The starting design was a 73-residue minibinder of three helices, set against a bacterial DUF3127 domain-containing protein. Helix 3 lay across the target's strands and supplied most of the interface, with smaller contributions from helices 1 and 2.

Target sequence: MDISGKIIQFLQVQSGQGKNGTWKKQEFILETGDNYPKKVCIAVWGDKIDMGSFKTGDLVDVSFDVESREYNGRWYTDVKAWKMAPKGGGGNSSAPVPGNNSNFNTMPGTFEASSGGDDDLPF

Starting binder sequence: PSELRRRFYEMARKYPDFADMFEYYAEQYIRAVREAERKGPEAVREAYDYYARQYVEAESYAEEKAEELRRSQ

All structures and changes in binding described here were computed, and none was measured.

Step 1 combined M21->K, E59->Q and Y61->V in the binder. M21 had rested on the target's W23 and W45, Y61 also lay against W45, and E59 formed a salt bridge with target R69. Predicted affinity was far lower, and the variant could not be placed reliably. Losing hydrophobic cover over the tryptophans was a plausible cause, although no swap was isolated.

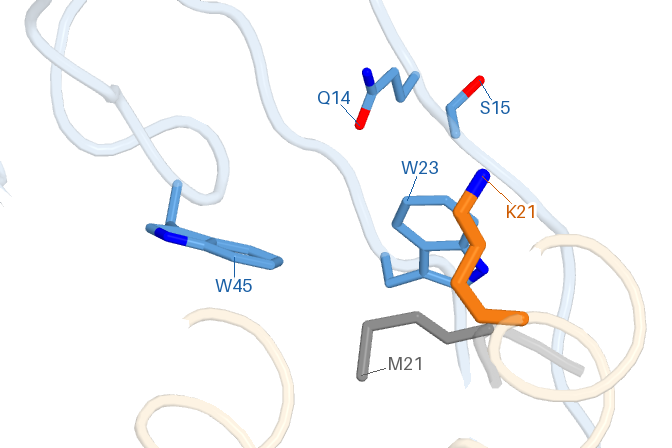
M21->K overlaid on the earlier pose near target Q14, W23 and W45, with the old side chain gray, the new one orange and target residues blue. Only one of the repeated predictions is pictured each time, with dashes for its possible hydrogen bonds; the discussion ignores those that don't recur across predictions.

Step 2 made R7->Y, D17->E and E64->R, at positions that had contacted the target's Y71, N20 and K80, respectively. Predicted affinity was essentially unchanged. Y7 still met Y71, E17 only grazed N20, and R64 formed a salt bridge with target E67 instead of K80. Having both charges nearby may have let position 64 accept either sign.

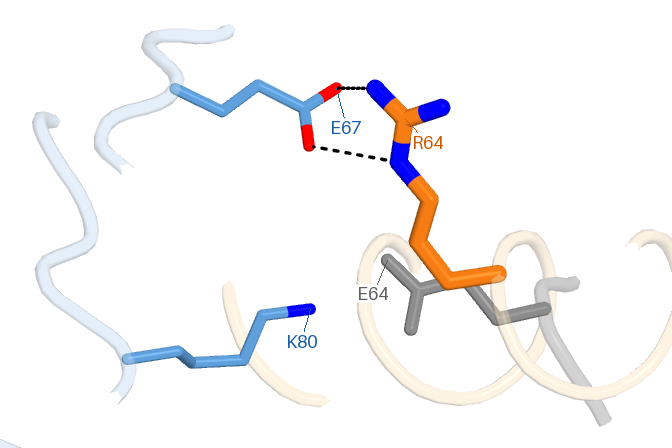
E64->R with target E67 and K80.

Step 3 tried L4->I, where the leucine leaned on target Y71. This left predicted affinity about the same. Isoleucine kept the contact, apparently an adequate substitute, although binder V56 and S60 lost some packing.

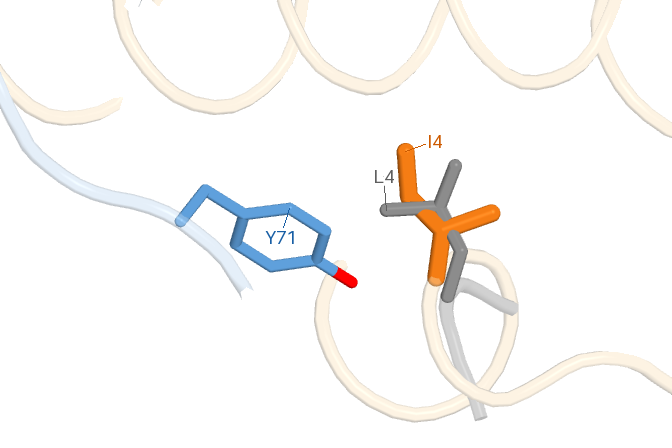
L4->I beside target Y71.

Step 4 introduced M21->S, A52->E and S60->A. M21 had touched both target tryptophans, A52 sat against target Y71 and Y76, and S60 hydrogen-bonded to target E67. The result was a much lower predicted affinity. No dependable pose emerged, but less cover for the tryptophans or a charge beside the tyrosines could have been responsible.

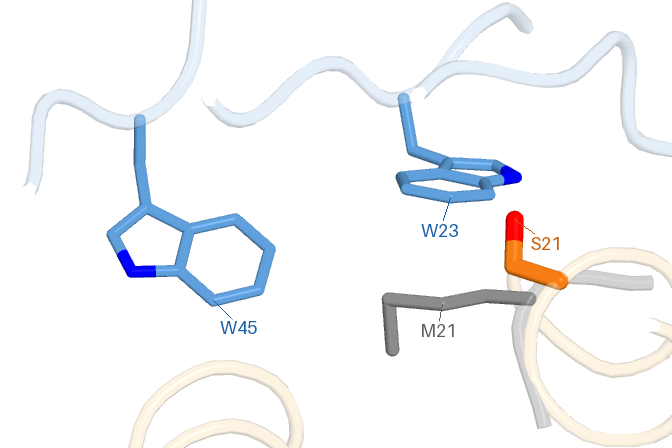
M21->S overlaid on the earlier pose, with target W23 and W45.

In step 5, the swaps were R7->I, Y55->R and S60->Q. R7 and Y55 had contacted target Y71, while S60 met target E67 and R69. Predicted affinity came out lower. I7 retained its contact, but R55 only brushed target E70 and Y71, and Q60 touched E67 without serine's hydrogen bond. Either loss may have contributed.

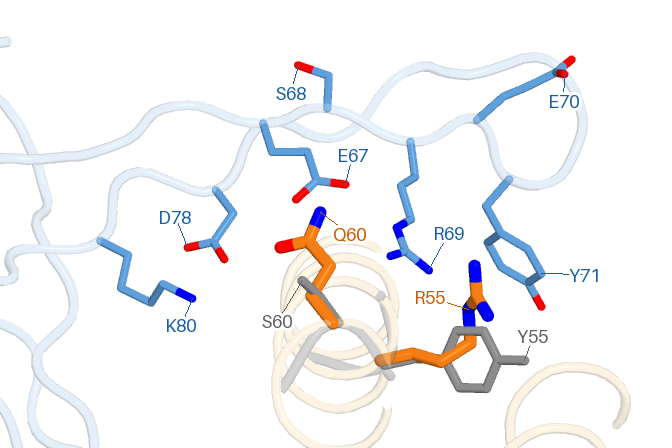
S60->Q and Y55->R near target E67, R69, E70 and Y71.

Step 6 brought together D17->Y, E57->H and E63->K. D17 had hydrogen-bonded to target N20, while E57 and E63 formed salt bridges with target K25 and R69. Predicted affinity held roughly level. Y17 lay against N20, H57 hydrogen-bonded to K25 and the backbone of target T77, and K63 found no lasting partner. Gains and losses perhaps cancelled.

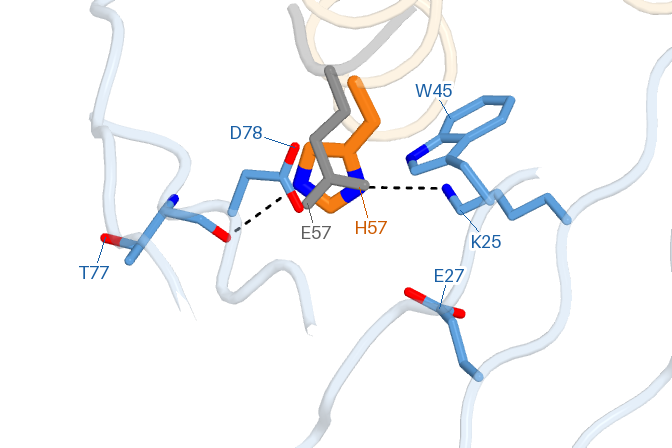
E57->H among target K25, E27, W45, T77 and D78.

Step 7 tested Y24->W, Y25->N and Q54->D. Both tyrosines had rested on target W23, and Y25 and Q54 hydrogen-bonded to target Q14 and K25, respectively. The variant had lower predicted affinity. Its placement was uncertain, so disrupted aromatic packing around W23 remained only a possible explanation.

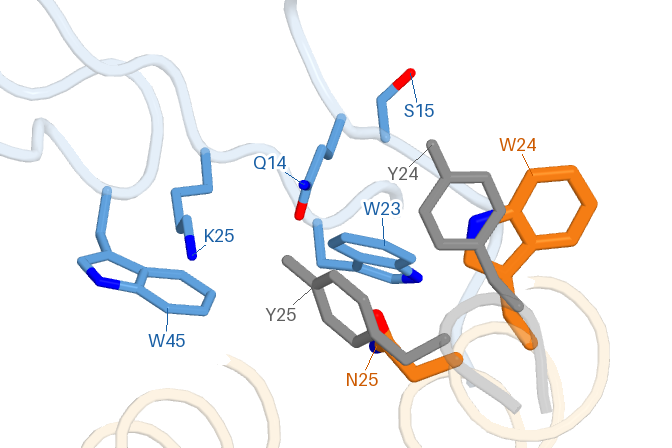
Y25->N and Y24->W near target Q14, W23, K25 and W45.

Step 8 returned to the leucine against target Y71 with L4->Y. Predicted affinity was lower. Y4 still reached Y71, but binder V56 and S60 lost packing. Isoleucine had caused the same losses without penalty, so the contacts did not explain the difference; the ring may simply have been too bulky.

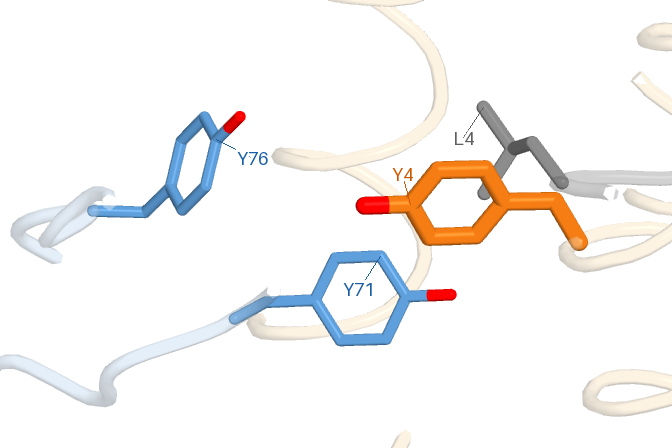
L4->Y with target Y71 and Y76.

Step 9, D49->N, neutralized the salt-bridge partner of target R74. There was no appreciable change in predicted affinity. N49 hydrogen-bonded to the same arginine, suggesting that a neutral polar group sufficed.

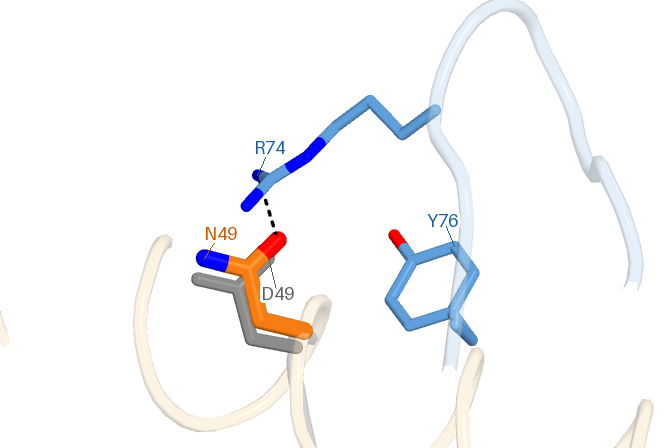
D49->N beside target R74 and Y76.

Step 10 made Y55->N, E57->D and Y61->M, replacing partners of the target's Y71, K25 and W45. Predicted affinity stayed close to that of the starting design, which remained the template, the best design so far. N55 lost steady contact, D57 kept the salt bridge while still near the target's acidic E27 and D78, and M61 covered W45. Methionine apparently could stand in for a ring there.

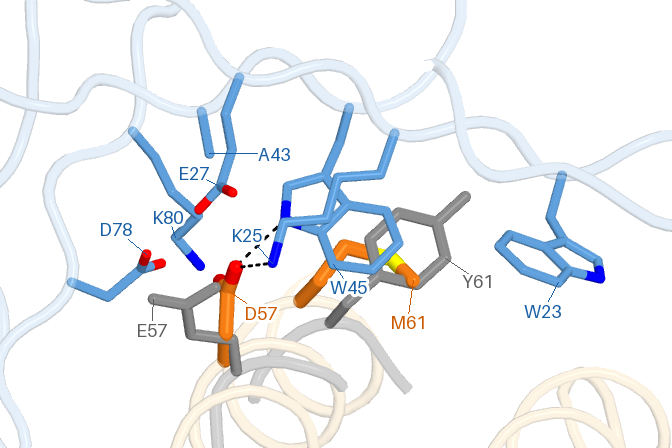
E57->D and Y61->M near target K25, E27, W45 and D78.

Step 11 combined D20->Q, R53->H and E59->Q. D20 had hydrogen-bonded to the target's G18 backbone and W23, R53 lay on target Y76, and E59 paired with target R69. Predicted affinity was higher, and this variant became the template. In a shifted pose, Q20 kept the W23 bond and lay along target G16 and Q17. H53 stayed on Y76 and added a hydrogen bond to target D78, while Q59 hydrogen-bonded to R69. Binder E57 also gained contact with target W45. A better overall fit seemed likely, but no single swap could be credited.

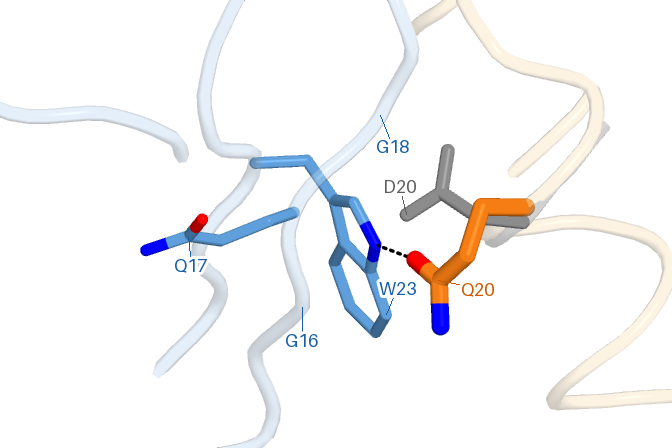
D20->Q with target G16, Q17, G18 and W23.

Step 12 altered helix 2 through Q20->N, Y24->F and Q28->N. Q20 and Y24 had both touched target W23, whereas Q28 had no regular partner. The swaps gave higher predicted affinity and were carried forward. Binder N20 hydrogen-bonded to the backbone of target Q17, and F24 kept W23 while joining N28 against target M107. Binder R31, A32 and Y50 also reached the target's G109, P108 and M107, respectively. Engaging this loop probably helped by enlarging the interface, whichever swap brought it about.

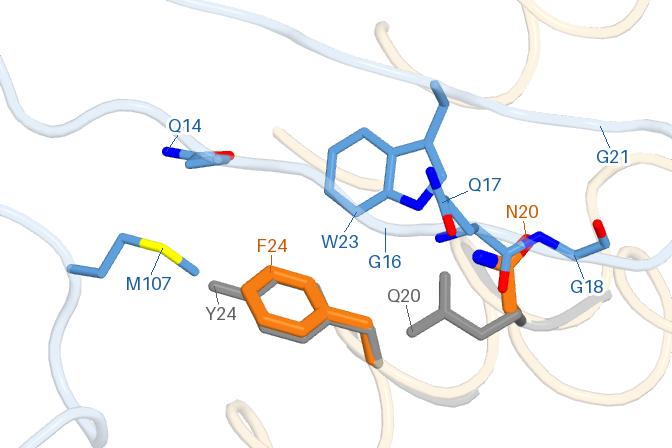
Q20->N and Y24->F, with the old binder overlaid on the new pose, near target Q17, W23 and M107.

Step 13 was the single swap E57->S. The glutamate had formed a salt bridge with target K25 and a hydrogen bond with W45, while lying close to the target's E27 and D78. Predicted affinity was higher with serine, which entered the template. S57 hydrogen-bonded to D78, and binder H53 gained a bond to the backbone of target T77. Relief of charge repulsion plausibly outweighed the lost salt bridge. Small size may also have mattered, since histidine, among other swaps, had brought no gain.

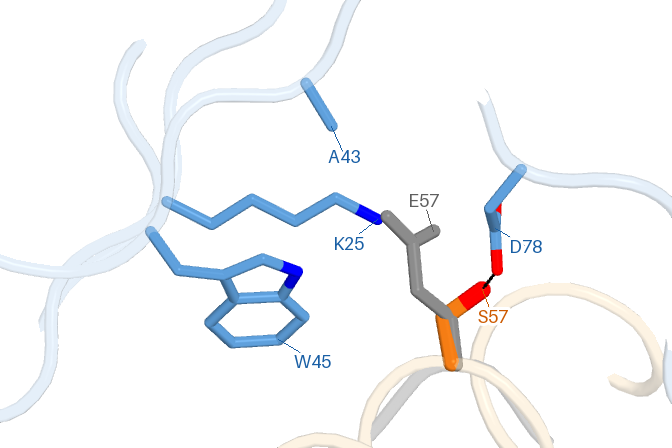
E57->S among target K25, A43, W45 and D78.

Step 14 applied Y25->V to a tyrosine that hydrogen-bonded to target Q14 and nestled against W23 and M107. Predicted affinity was far lower than the template's. Valine made no lasting contact, and binder F24, N28 and A32 lost their hold on target M107 and P108. The tyrosine thus appeared to support both its own site and the neighboring loop contacts.

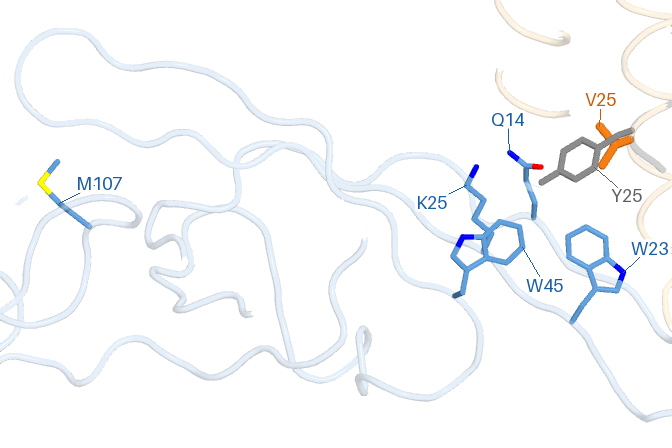
Y25->V near target Q14, W23 and M107.

Step 15 comprised D17->M, Y25->W and E35->L. D17 had hydrogen-bonded to target K19 and N20, Y25 joined target Q14, W23 and M107, and E35 skimmed target G109. Lower predicted affinity followed. The pose moved, M17 lost the hydrogen bonds, and L35 had no steady partner. W25 touched Q14 and W23 but lacked tyrosine's hydrogen bond and M107 contact. The same loop contacts vanished as with valine, which implicated position 25 without isolating it.

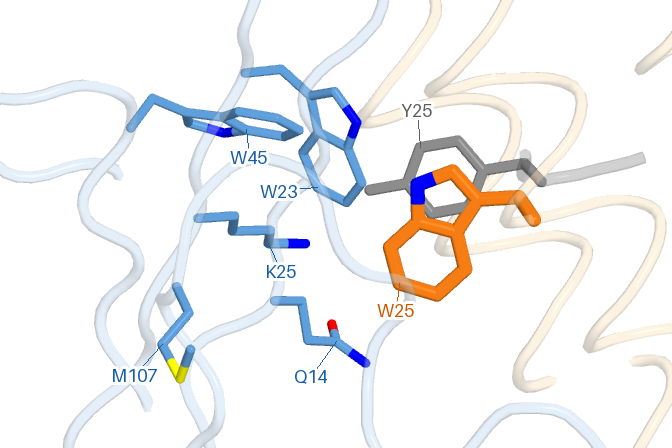
Y25->W near target Q14, W23 and M107.

Step 16 made R31->N, H53->R and S57->M. R31 had hydrogen-bonded to the backbone of target G109, and H53 and S57 to target D78. Predicted affinity was much lower. N31 lost the loop, and neither R53 nor M57 hydrogen-bonded to D78, although methionine lay against it and target K25. These losses presumably outweighed a new salt bridge from R53 to target E27.

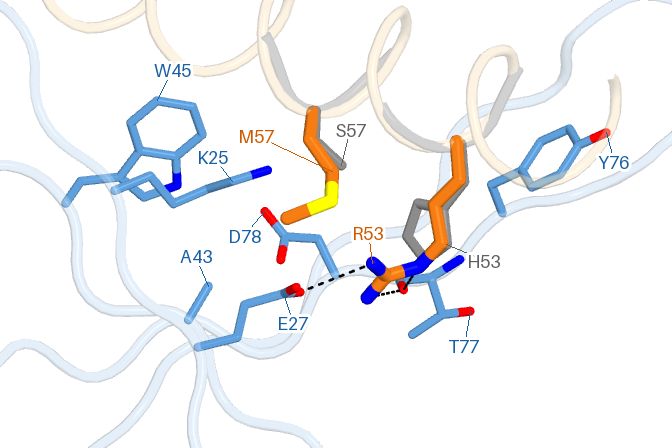
H53->R and S57->M among target K25, E27, Y76, T77 and D78.

The best design was that of step 13, with a confidently modelled interface and far higher predicted affinity than the start. Its net swaps were D20->N, Y24->F, Q28->N, R53->H, E57->S and E59->Q.

Final binder sequence: PSELRRRFYEMARKYPDFANMFEFYAENYIRAVREAERKGPEAVREAYDYYAHQYVSAQSYAEEKAEELRRSQ

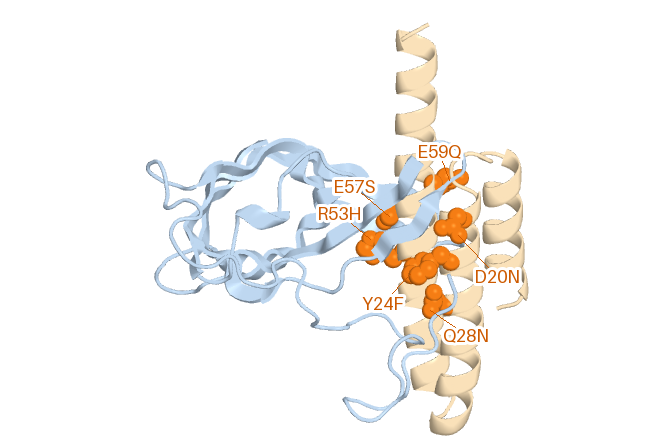
The final complex, with the target pale blue, the binder pale orange and side chains that differ from the start as orange spheres.

Overall, the predictions favored a hydrophobic face of binder M21, F24, Y25 and Y61 over the target's W23 and W45, extended by N28, R31 and A32 onto the target loop from M107 to G109. Single swaps gave the clearest support to tyrosine at binder position 25 and to a small, neutral hydrogen-bonding residue at 57, facing target D78. Grouped swaps suggested histidine at 53, neutral amides at 20 and 59, and keeping A52 and S60 small. Binder position 4 suited leucine or isoleucine against target Y71, while the salt bridge from position 49 was dispensable. The predictions disfavored valine at 25, tyrosine at 4 and an acid at 57, and, less certainly, tryptophan at 25 and polar or charged replacements for M21.